The target is the CENP-V/GFA domain-containing protein from Permianibacter aggregans.

Target sequence: MISSHGQCHCGNISLDIQYPETIHSFTAGVCRCQFCRMHGAMWLGLPISQLQVQAELASQAHFYDDDLLGVRYLLCRHCGVLTSVFSEIENQTYAMVNAGVVNLPTHIKTDVFQYGPYPNLAGRLQIRKESWLSTVKFSRELDRLLKREEQMAQAQQDG

Starting minibinder: GEELKIEELTVEEFLENLEELNKKYPEANVIVISLGLIYSSRPLSGEEFKKLVEEAKKIGAKEIRVYLYNPETDEMFAFSVSLN

The two are predicted to dock like this:
């Protein structure tokens, strides 16, 4: 396993990545959806790879959900940088990282993703399971933030 | 729900199908996934695929997963290509 590091511009959100030594080249996908286009996001997936996500100040981390695509984005509230995207599939978290926030030993090639306005969800989920980072851990502080946001969303729905 | 059907092929069978798929879906995104390998192109050439097969074999992969996505129709085709 080779280790790499990334962070948002202010350093609040940090990413630690471990990927197989057999991966010699990197391709990031440029998503054409409105949200990703607005951020200029370049999504890097790494099969059989691990991701640890930390925040120095979890209160300055922001999770933003897109229920149609079944994804959750992570942004820094302080510097505004979009760092990562997550999908929960069968009780496992999968991730891609924004290629702009990580350091890799070689150039990252980019390619354009073209998905229709409403995804073939089954196909998208299968690709995520095969090509996204598949062992994702949040720091204790970020786990607490996620649990609080889930509890608050549930209380509003029930209330 | 909708279930994605995965067609199992040999390398030769896939190369034959690939020529027809490129003619029928010239704007499709093709995503190739294997052990330690992700590749994408629009379209995927037979020569590109042969190079990917050699790379995948070198790292010990037994199969290559290929997704062909047509953005005009939101259709996706999936193949499992057996190596050796």
């Amino acid at each position: 396993m080779i280790s790499s590091h990334g962070q948002c511009h202010c350093g609040n959100i940090s990413l630690d990545i471990q990927y197989p030594e057999t991966i010699h080249s990197f391709t990031a996908g440029v998503c054409r959806c409105q949200f990703c286009r607005m951020h200029g996001a370049m999504w890097l997936g790494l099969p059989i790879s691990q991701l640890q996500v930390q925040a120095e100040l979890a209160s300055q981390a922001h999770f933003y959900d897109d229920d149609l695509l079944g994804v959750r984005y992570l942004l820094c509230r302080h510097c505004g940088v979009l760092t990562s995207v997550f999908s929960e599939i069968e009780n496992q978290t999968y991730a891609m990282v924004n290629a702009g926030v990580v350091n890799l030993p070689t150039h990252i090639k980019t390619d354009v993703f073209q998905y229709g306005p409403y995804p073939n969800l089954a196909g998208r989920l299968q690709i995520r399971k095969e090509s996204w980072l598949s062992t994702v851990k949040f720091s204790r502080e970020l786990d607490r933030l996620l649990k609080r946001e889930e509890q608050m969303a549930q209380a509003q729905q029930d209330g | 729900g909708e279930e994605l059907k995965i067609e199992e092929l040999t390398v030769e069978e896939f190369l034959e199908n690939l020529e027809e798929l490129n003619k029928k879906y010239p704007e499709a995104n093709v995503i190739v996934i294997s052990l330690g390998l992700i590749y994408s192109s629009r379209p995927l050439s037979g020569e590109e695929f042969k190079k990917l097969v050699e790379e995948a074999k070198k790292i010990g992969a037994k199969e290559i997963r290929v997704y062909l996505y047509n953005p005009e129709t939101d259709e996706m085709f999936a193949f499992s290509v057996s190596l050796n």

All structures and binding effects described here are computed predictions, not measurements.

## Mutant 1: S34T, Y67R

Together, S34T and Y67R are predicted to destabilize the complex severely. The binder's Tyr67, on strand 4, lies against target helix residues Gln126, Ile127 and Glu130 and hydrogen-bonds to the last, while loop residue Ser34 only grazes the target. The mutant cannot be placed reliably, so blaming the lost ring is an inference.

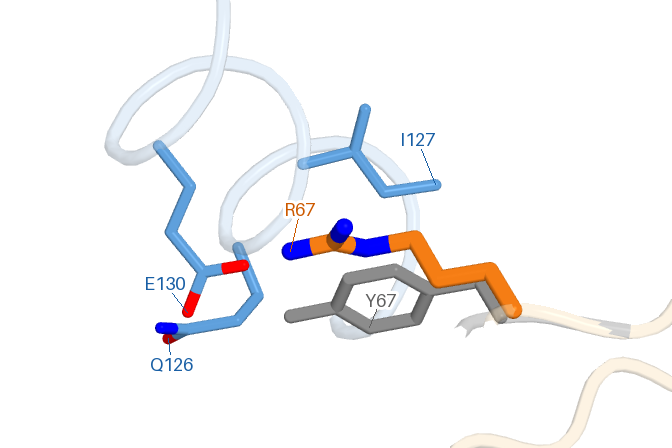
Y67R overlaid on the earlier pose, with the old side chain gray, the new one orange, and target Gln126, Ile127 and Glu130 blue. Dashes in these pictures mark polar contacts in a single prediction; the text counts only contacts that most of the models share.

## Mutant 2: E27R, I33A

E27R and I33A raise predicted affinity, and this mutant becomes the working design. On strand 2, Arg27 packs against and hydrogen-bonds to target Gln114, where glutamate had no stable contact. Shrinking binder Ile33 gives up target Glu130 and Ser131, the pose shifts, and the binder's Ser34 backbone bonds to target Thr22. Either change could drive the gain.

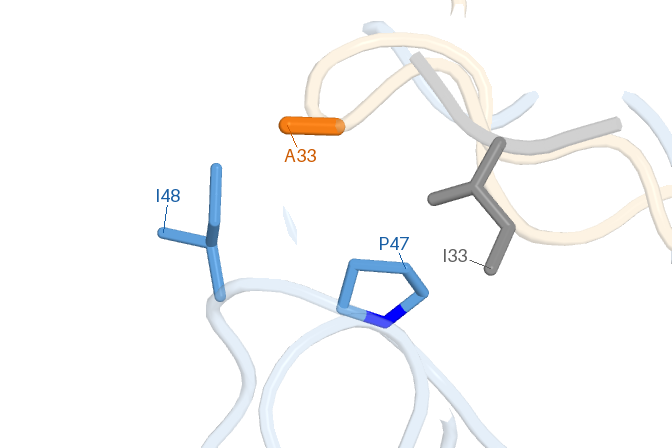
I33A near target Pro47 and Ile48, with the old binder overlaid on the new pose.

## Mutant 3: Y69N

With Y69N, modelled binding gets better, and the change is kept. This strand 4 position stops packing against target Tyr115, but binder Leu4, Ala33 and Asp74 gain contact with target Gly123, Ile48 and Gly116, respectively. The smaller side chain may let the rest of the binder settle closer.

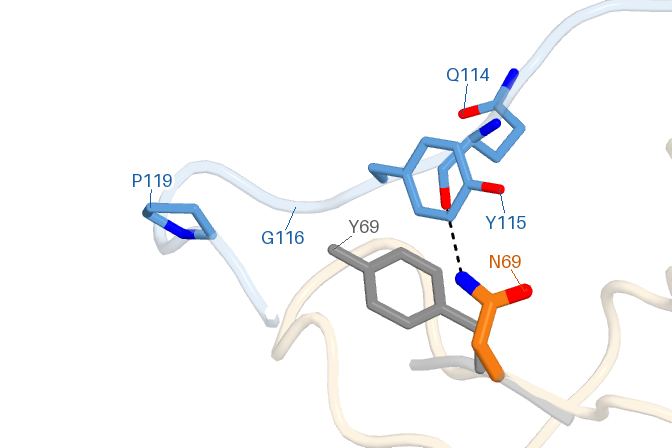
Y69N beside target Gln114, Tyr115 and Gly116.

## Mutant 4: S34N, Y39R, N69V

For S34N, Y39R and N69V, the computed result is a loss relative to the working design. On strand 3, Arg39 keeps tyrosine's contacts with target Gly29, Asp111 and Phe113 but loses Thr27. Binder Asn34 adds packing against target Thr22, Val69 only brushes the target, and binder Tyr67 stops packing against target Glu130. Flexible arginine may cover its patch less well than a flat ring.

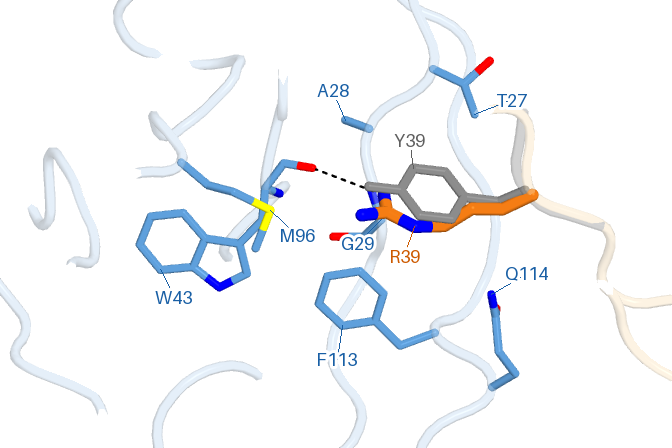
Y39R with target Thr27, Gly29 and Phe113.

## Mutant 5: L37I, Y67F

Following L37I and Y67F, the complex shows improved predicted binding, and both carry forward. Binder Ile37 meets target Ser131 as leucine did. Phe67 loses the hydrogen bond to target Glu130 but retains the ring's packing, suggesting that the hydroxyl is dispensable. Binder Asn29 also gains contact with target Ile127, and the binder's Ser40 backbone bonds to target Gln114.

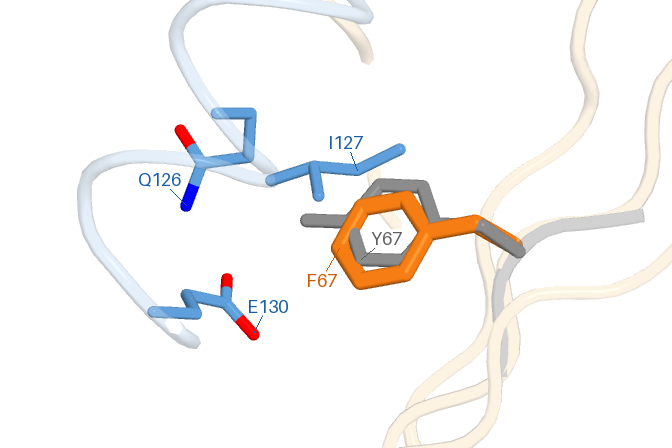
Y67F with target Gln126, Ile127 and Glu130.

## Mutant 6: L35V, R65Q

The modelled outcome of L35V and R65Q is a greatly destabilized complex. Binder Arg65, on strand 4, forms a salt bridge with target Glu130 that neutral glutamine cannot make, whereas binder Leu35 is peripheral. The lost charge is the likelier cause, though the mutant has no dependable pose to check.

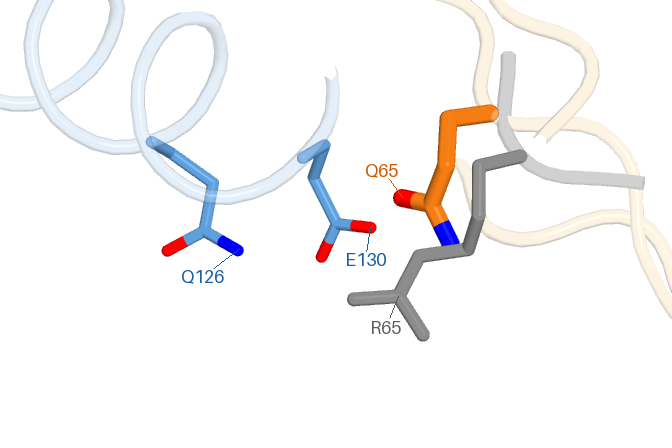
R65Q near target Gln126 and Glu130.

## Mutant 7: A28K, S40A

A28K and S40A lower predicted affinity sharply. The new Lys28 finds no lasting partner, and the backbone hydrogen bond at position 40 moves from target Gln114 to Asp111. Binder Arg27, Asn29 and Ile31 lose their packing against target Gln114, Ile127 and Glu130, which suggests a disturbance along strand 2.

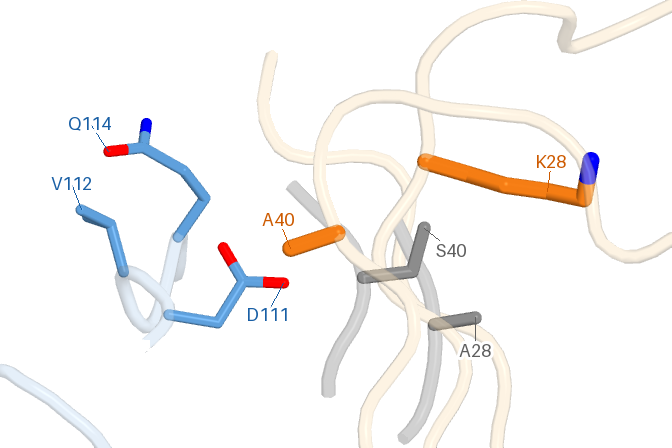
S40A and A28K with target Asp111, Val112 and Gln114.

## Mutant 8: R27L, L35G

When it comes to R27L and L35G, predicted binding gets worse. Binder Leu27 still meets target Gln114 and removes a positive charge near target Arg32, while Gly35 remains at the binder's fringe. The cost may be indirect: binder Ile6 loses target Gln126, and binder Tyr39 loses target Thr27 and Ala28.

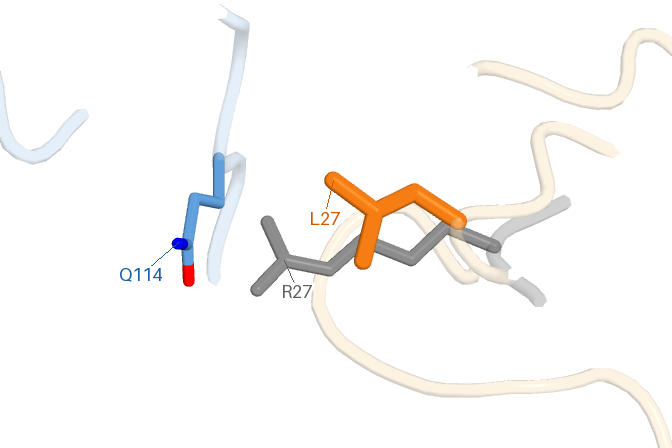
R27L beside target Gln114.

## Mutant 9: N29Y, A33I, Y39W

The mutant carrying N29Y, A33I and Y39W falls behind the working design in computed binding. Binder Ile33 adds contact with target Pro47, but the new Tyr29 loses target Gln114 and the new Trp39 loses target Phe113. Hydrogen bonds from binder Ser40 and Asn69 to Gln114 also disappear. The bulkier side chains may fit this region poorly.

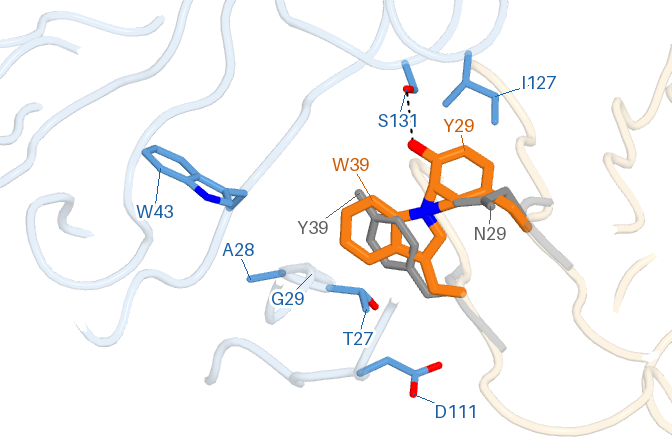
Y39W and N29Y with target Thr27, Ala28, Gly29, Asp111 and Ile127.

## Mutant 10: L4I

Following L4I, predicted binding is essentially unchanged, so the working design stays as it is. In the binder's N-terminal loop, isoleucine keeps target Gln126 and adds Gly123. The binder's Ser40 backbone loses its bond to target Gln114, perhaps offsetting the extra packing.

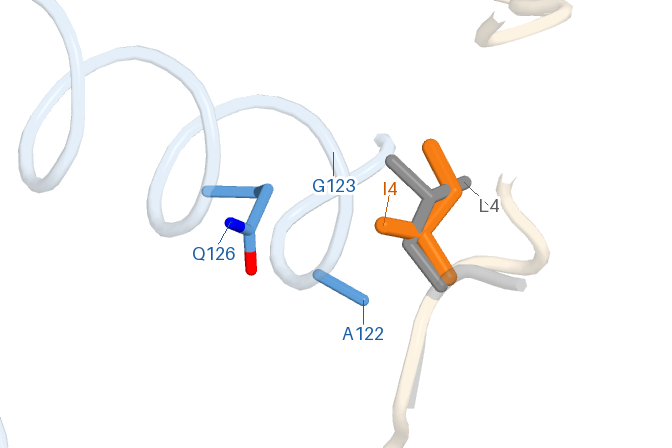
L4I near target Ala122, Gly123 and Gln126.

## Mutant 11: L4F, R65N

L4F and R65N are expected to destabilize the complex. Binder Phe4 covers more of the target helix, reaching Ala122 and Gly123 as well as Gln126. Binder Asn65, however, offers target Glu130 a hydrogen bond in place of a salt bridge. As with R65Q, losing the charge is a plausible cause.

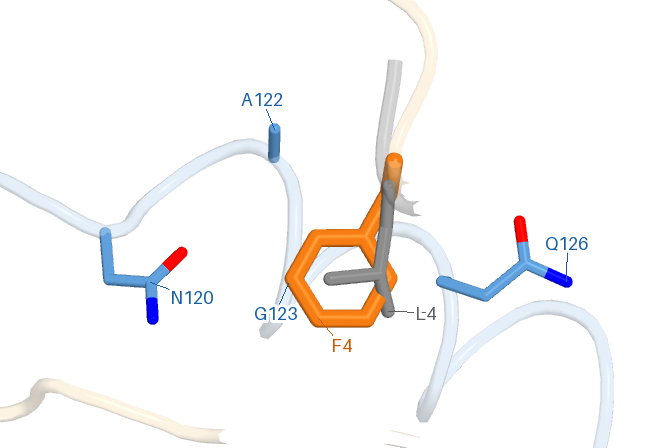
L4F near target Ala122, Gly123 and Gln126.

## Mutant 12: Y39K, M76R

Y39K and M76R greatly lower computed affinity, leaving no credible bound arrangement. In the working design, Tyr39 covers target Thr27, Ala28, Gly29, Asp111 and Phe113, and Met76 on strand 5 rests against target Gly123 and Ile127. Both changes bring charge to largely nonpolar surfaces, where shedding water is probably costly.

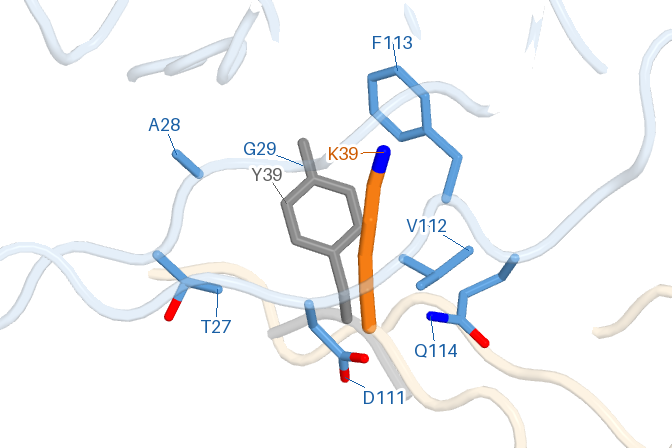
Y39K overlaid on the earlier pose, with target Thr27, Ala28, Gly29, Asp111 and Phe113.

## Mutant 13: G36L, E72T

With G36L and E72T, modelled binding gets much worse. Both loop positions only skim the target before and after, so their own contacts do not explain it. Binder Ile6 loses target Gln126, and binder Arg27 and Ser40 lose contacts with target Gln114. Glycine may allow a loop shape that leucine resists.

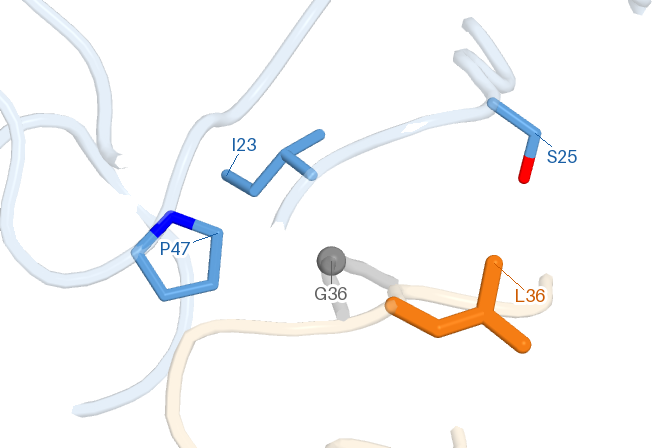
G36L near target Ile23, Ser25 and Pro47.

## Mutant 14: I6H

For I6H, the predicted result is a large loss against the working design. Binder Ile6 packs against target Gln126, whereas the more polar histidine holds no stable contact. The pose shifts, and binder Tyr39 loses target Thr27 and Ala28. This loop residue may help set the binder's orientation.

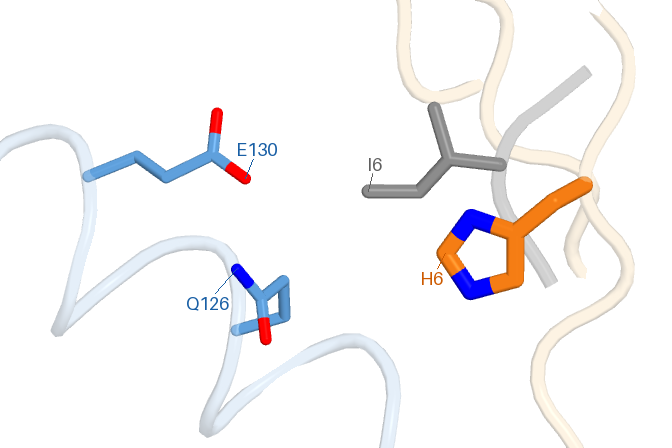
I6H near target Gln126 and Glu130.

## Mutant 15: S41P

After S41P, the modelled complex shows impaired binding. Binder Ser41 hydrogen-bonds to target Asp111 and Gln114 through its backbone, and to Asp111 through its side chain. Proline keeps none of these bonds, probably because it lacks both a hydroxyl and a backbone NH.

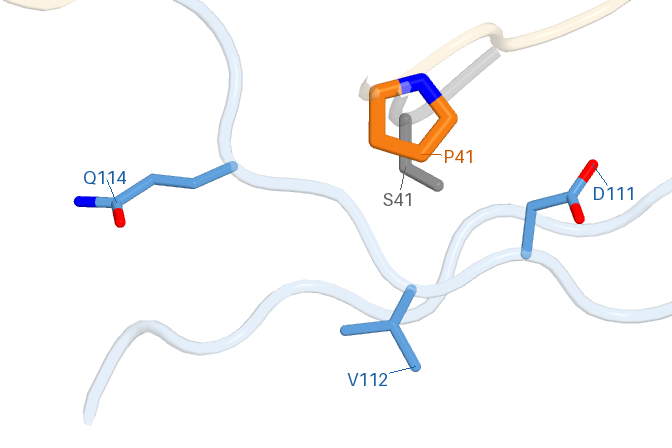
S41P beside target Asp111, Val112 and Gln114.

## Mutant 16: D74E

D74E destabilizes the predicted complex. On strand 5, Asp74 packs against target Tyr118 and Asn120 and hydrogen-bonds to Asn120 through both side chain and backbone. Glutamate retains only the Tyr118 contact. Since the charge is the same, side-chain length appears to matter.

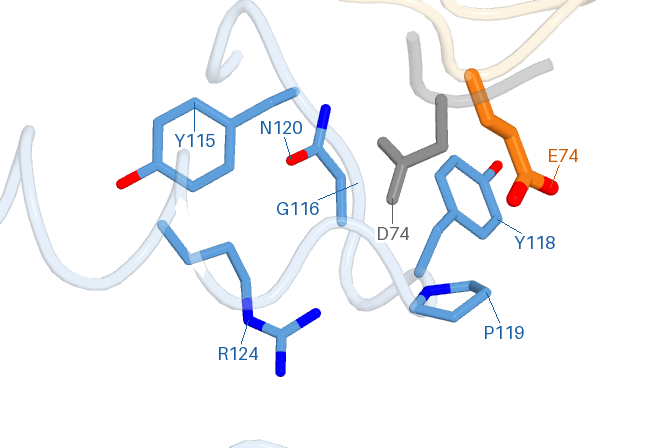
D74E with target Tyr118, Asn120 and Arg124.

## Mutant 17: E3L, L4I, L35I

E3L, L4I and L35I raise predicted affinity and are all kept. Where binder Glu3 hardly reached the target, Leu3 packs against target Leu125 and Lys129, and its backbone bonds to Gln126. Binder Ile4 spans target Ala122, Gly123 and Gln126, and the binder's Gly1 backbone bonds to Lys129, although its Ile6 loses Gln126. Since L4I alone makes little difference and Ile35 stays peripheral, E3L is the likeliest contributor, though it is not tested alone.

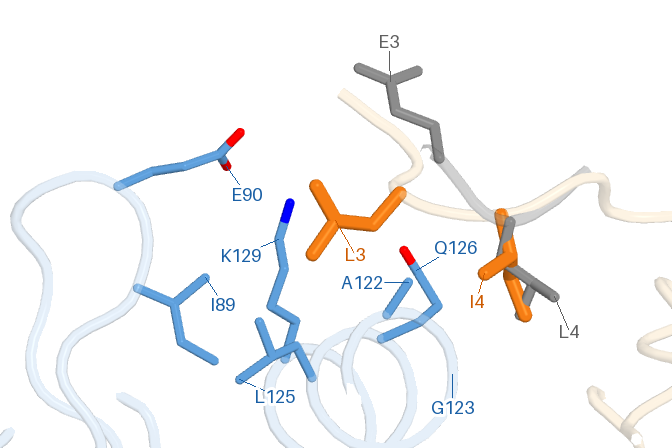
E3L and L4I with target Ala122, Gly123, Leu125, Gln126 and Lys129.

## What the predictions favor

Mutant 17 is the best design overall, with far better predicted binding than the start and a confidently modelled interface. It carries E3L, L4I, E27R, I33A, L35I, L37I, Y67F and Y69N.

Final sequence: GELIKIEELTVEEFLENLEELNKKYPRANVIVASIGIIYSSRPLSGEEFKKLVEEAKKIGAKEIRVFLNNPETDEMFAFSVSLN

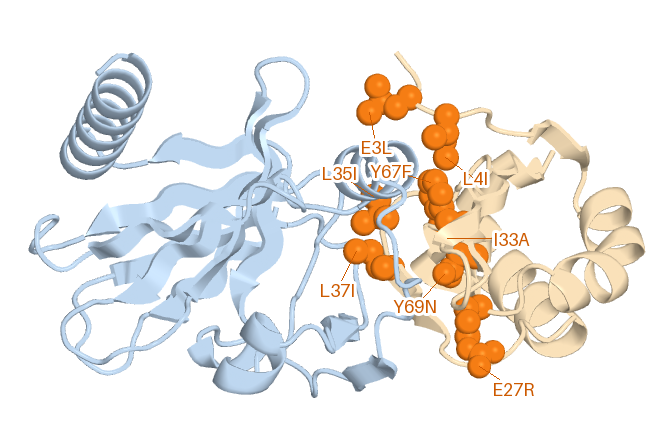
The final complex, with the target pale blue, the binder pale orange and side chains that differ from the start as orange spheres.

Along the target helix from Ala122 to Ser131, the predictions favor nonpolar packing from binder Leu3, Ile4, Ile37, Phe67 and Met76, with a positive Arg65 facing target Glu130. Over the target's strands, binder Tyr39 appears well sized: mutants containing arginine, lysine or tryptophan there all fare worse, though each has other changes.

From target Asp111 to Asn120, they favor mostly short polar side chains. Binder Ser41 bonds to target Asp111, and binder Asn69 to the backbone of target Gln114, a residue that the binder's Arg27 also packs against. Binder Asp74 bonds to the target backbone at Gly116 and Asn120 and forms a salt bridge with target Arg124.

The clearest things to avoid in the binder, each isolated by a single change, are histidine at 6, proline at 41, tyrosine at 69 and glutamate at 74. Combined changes also argue, less firmly, against charge at 39, 67 or 76, a neutral residue at 65, and added bulk at 28 or 36.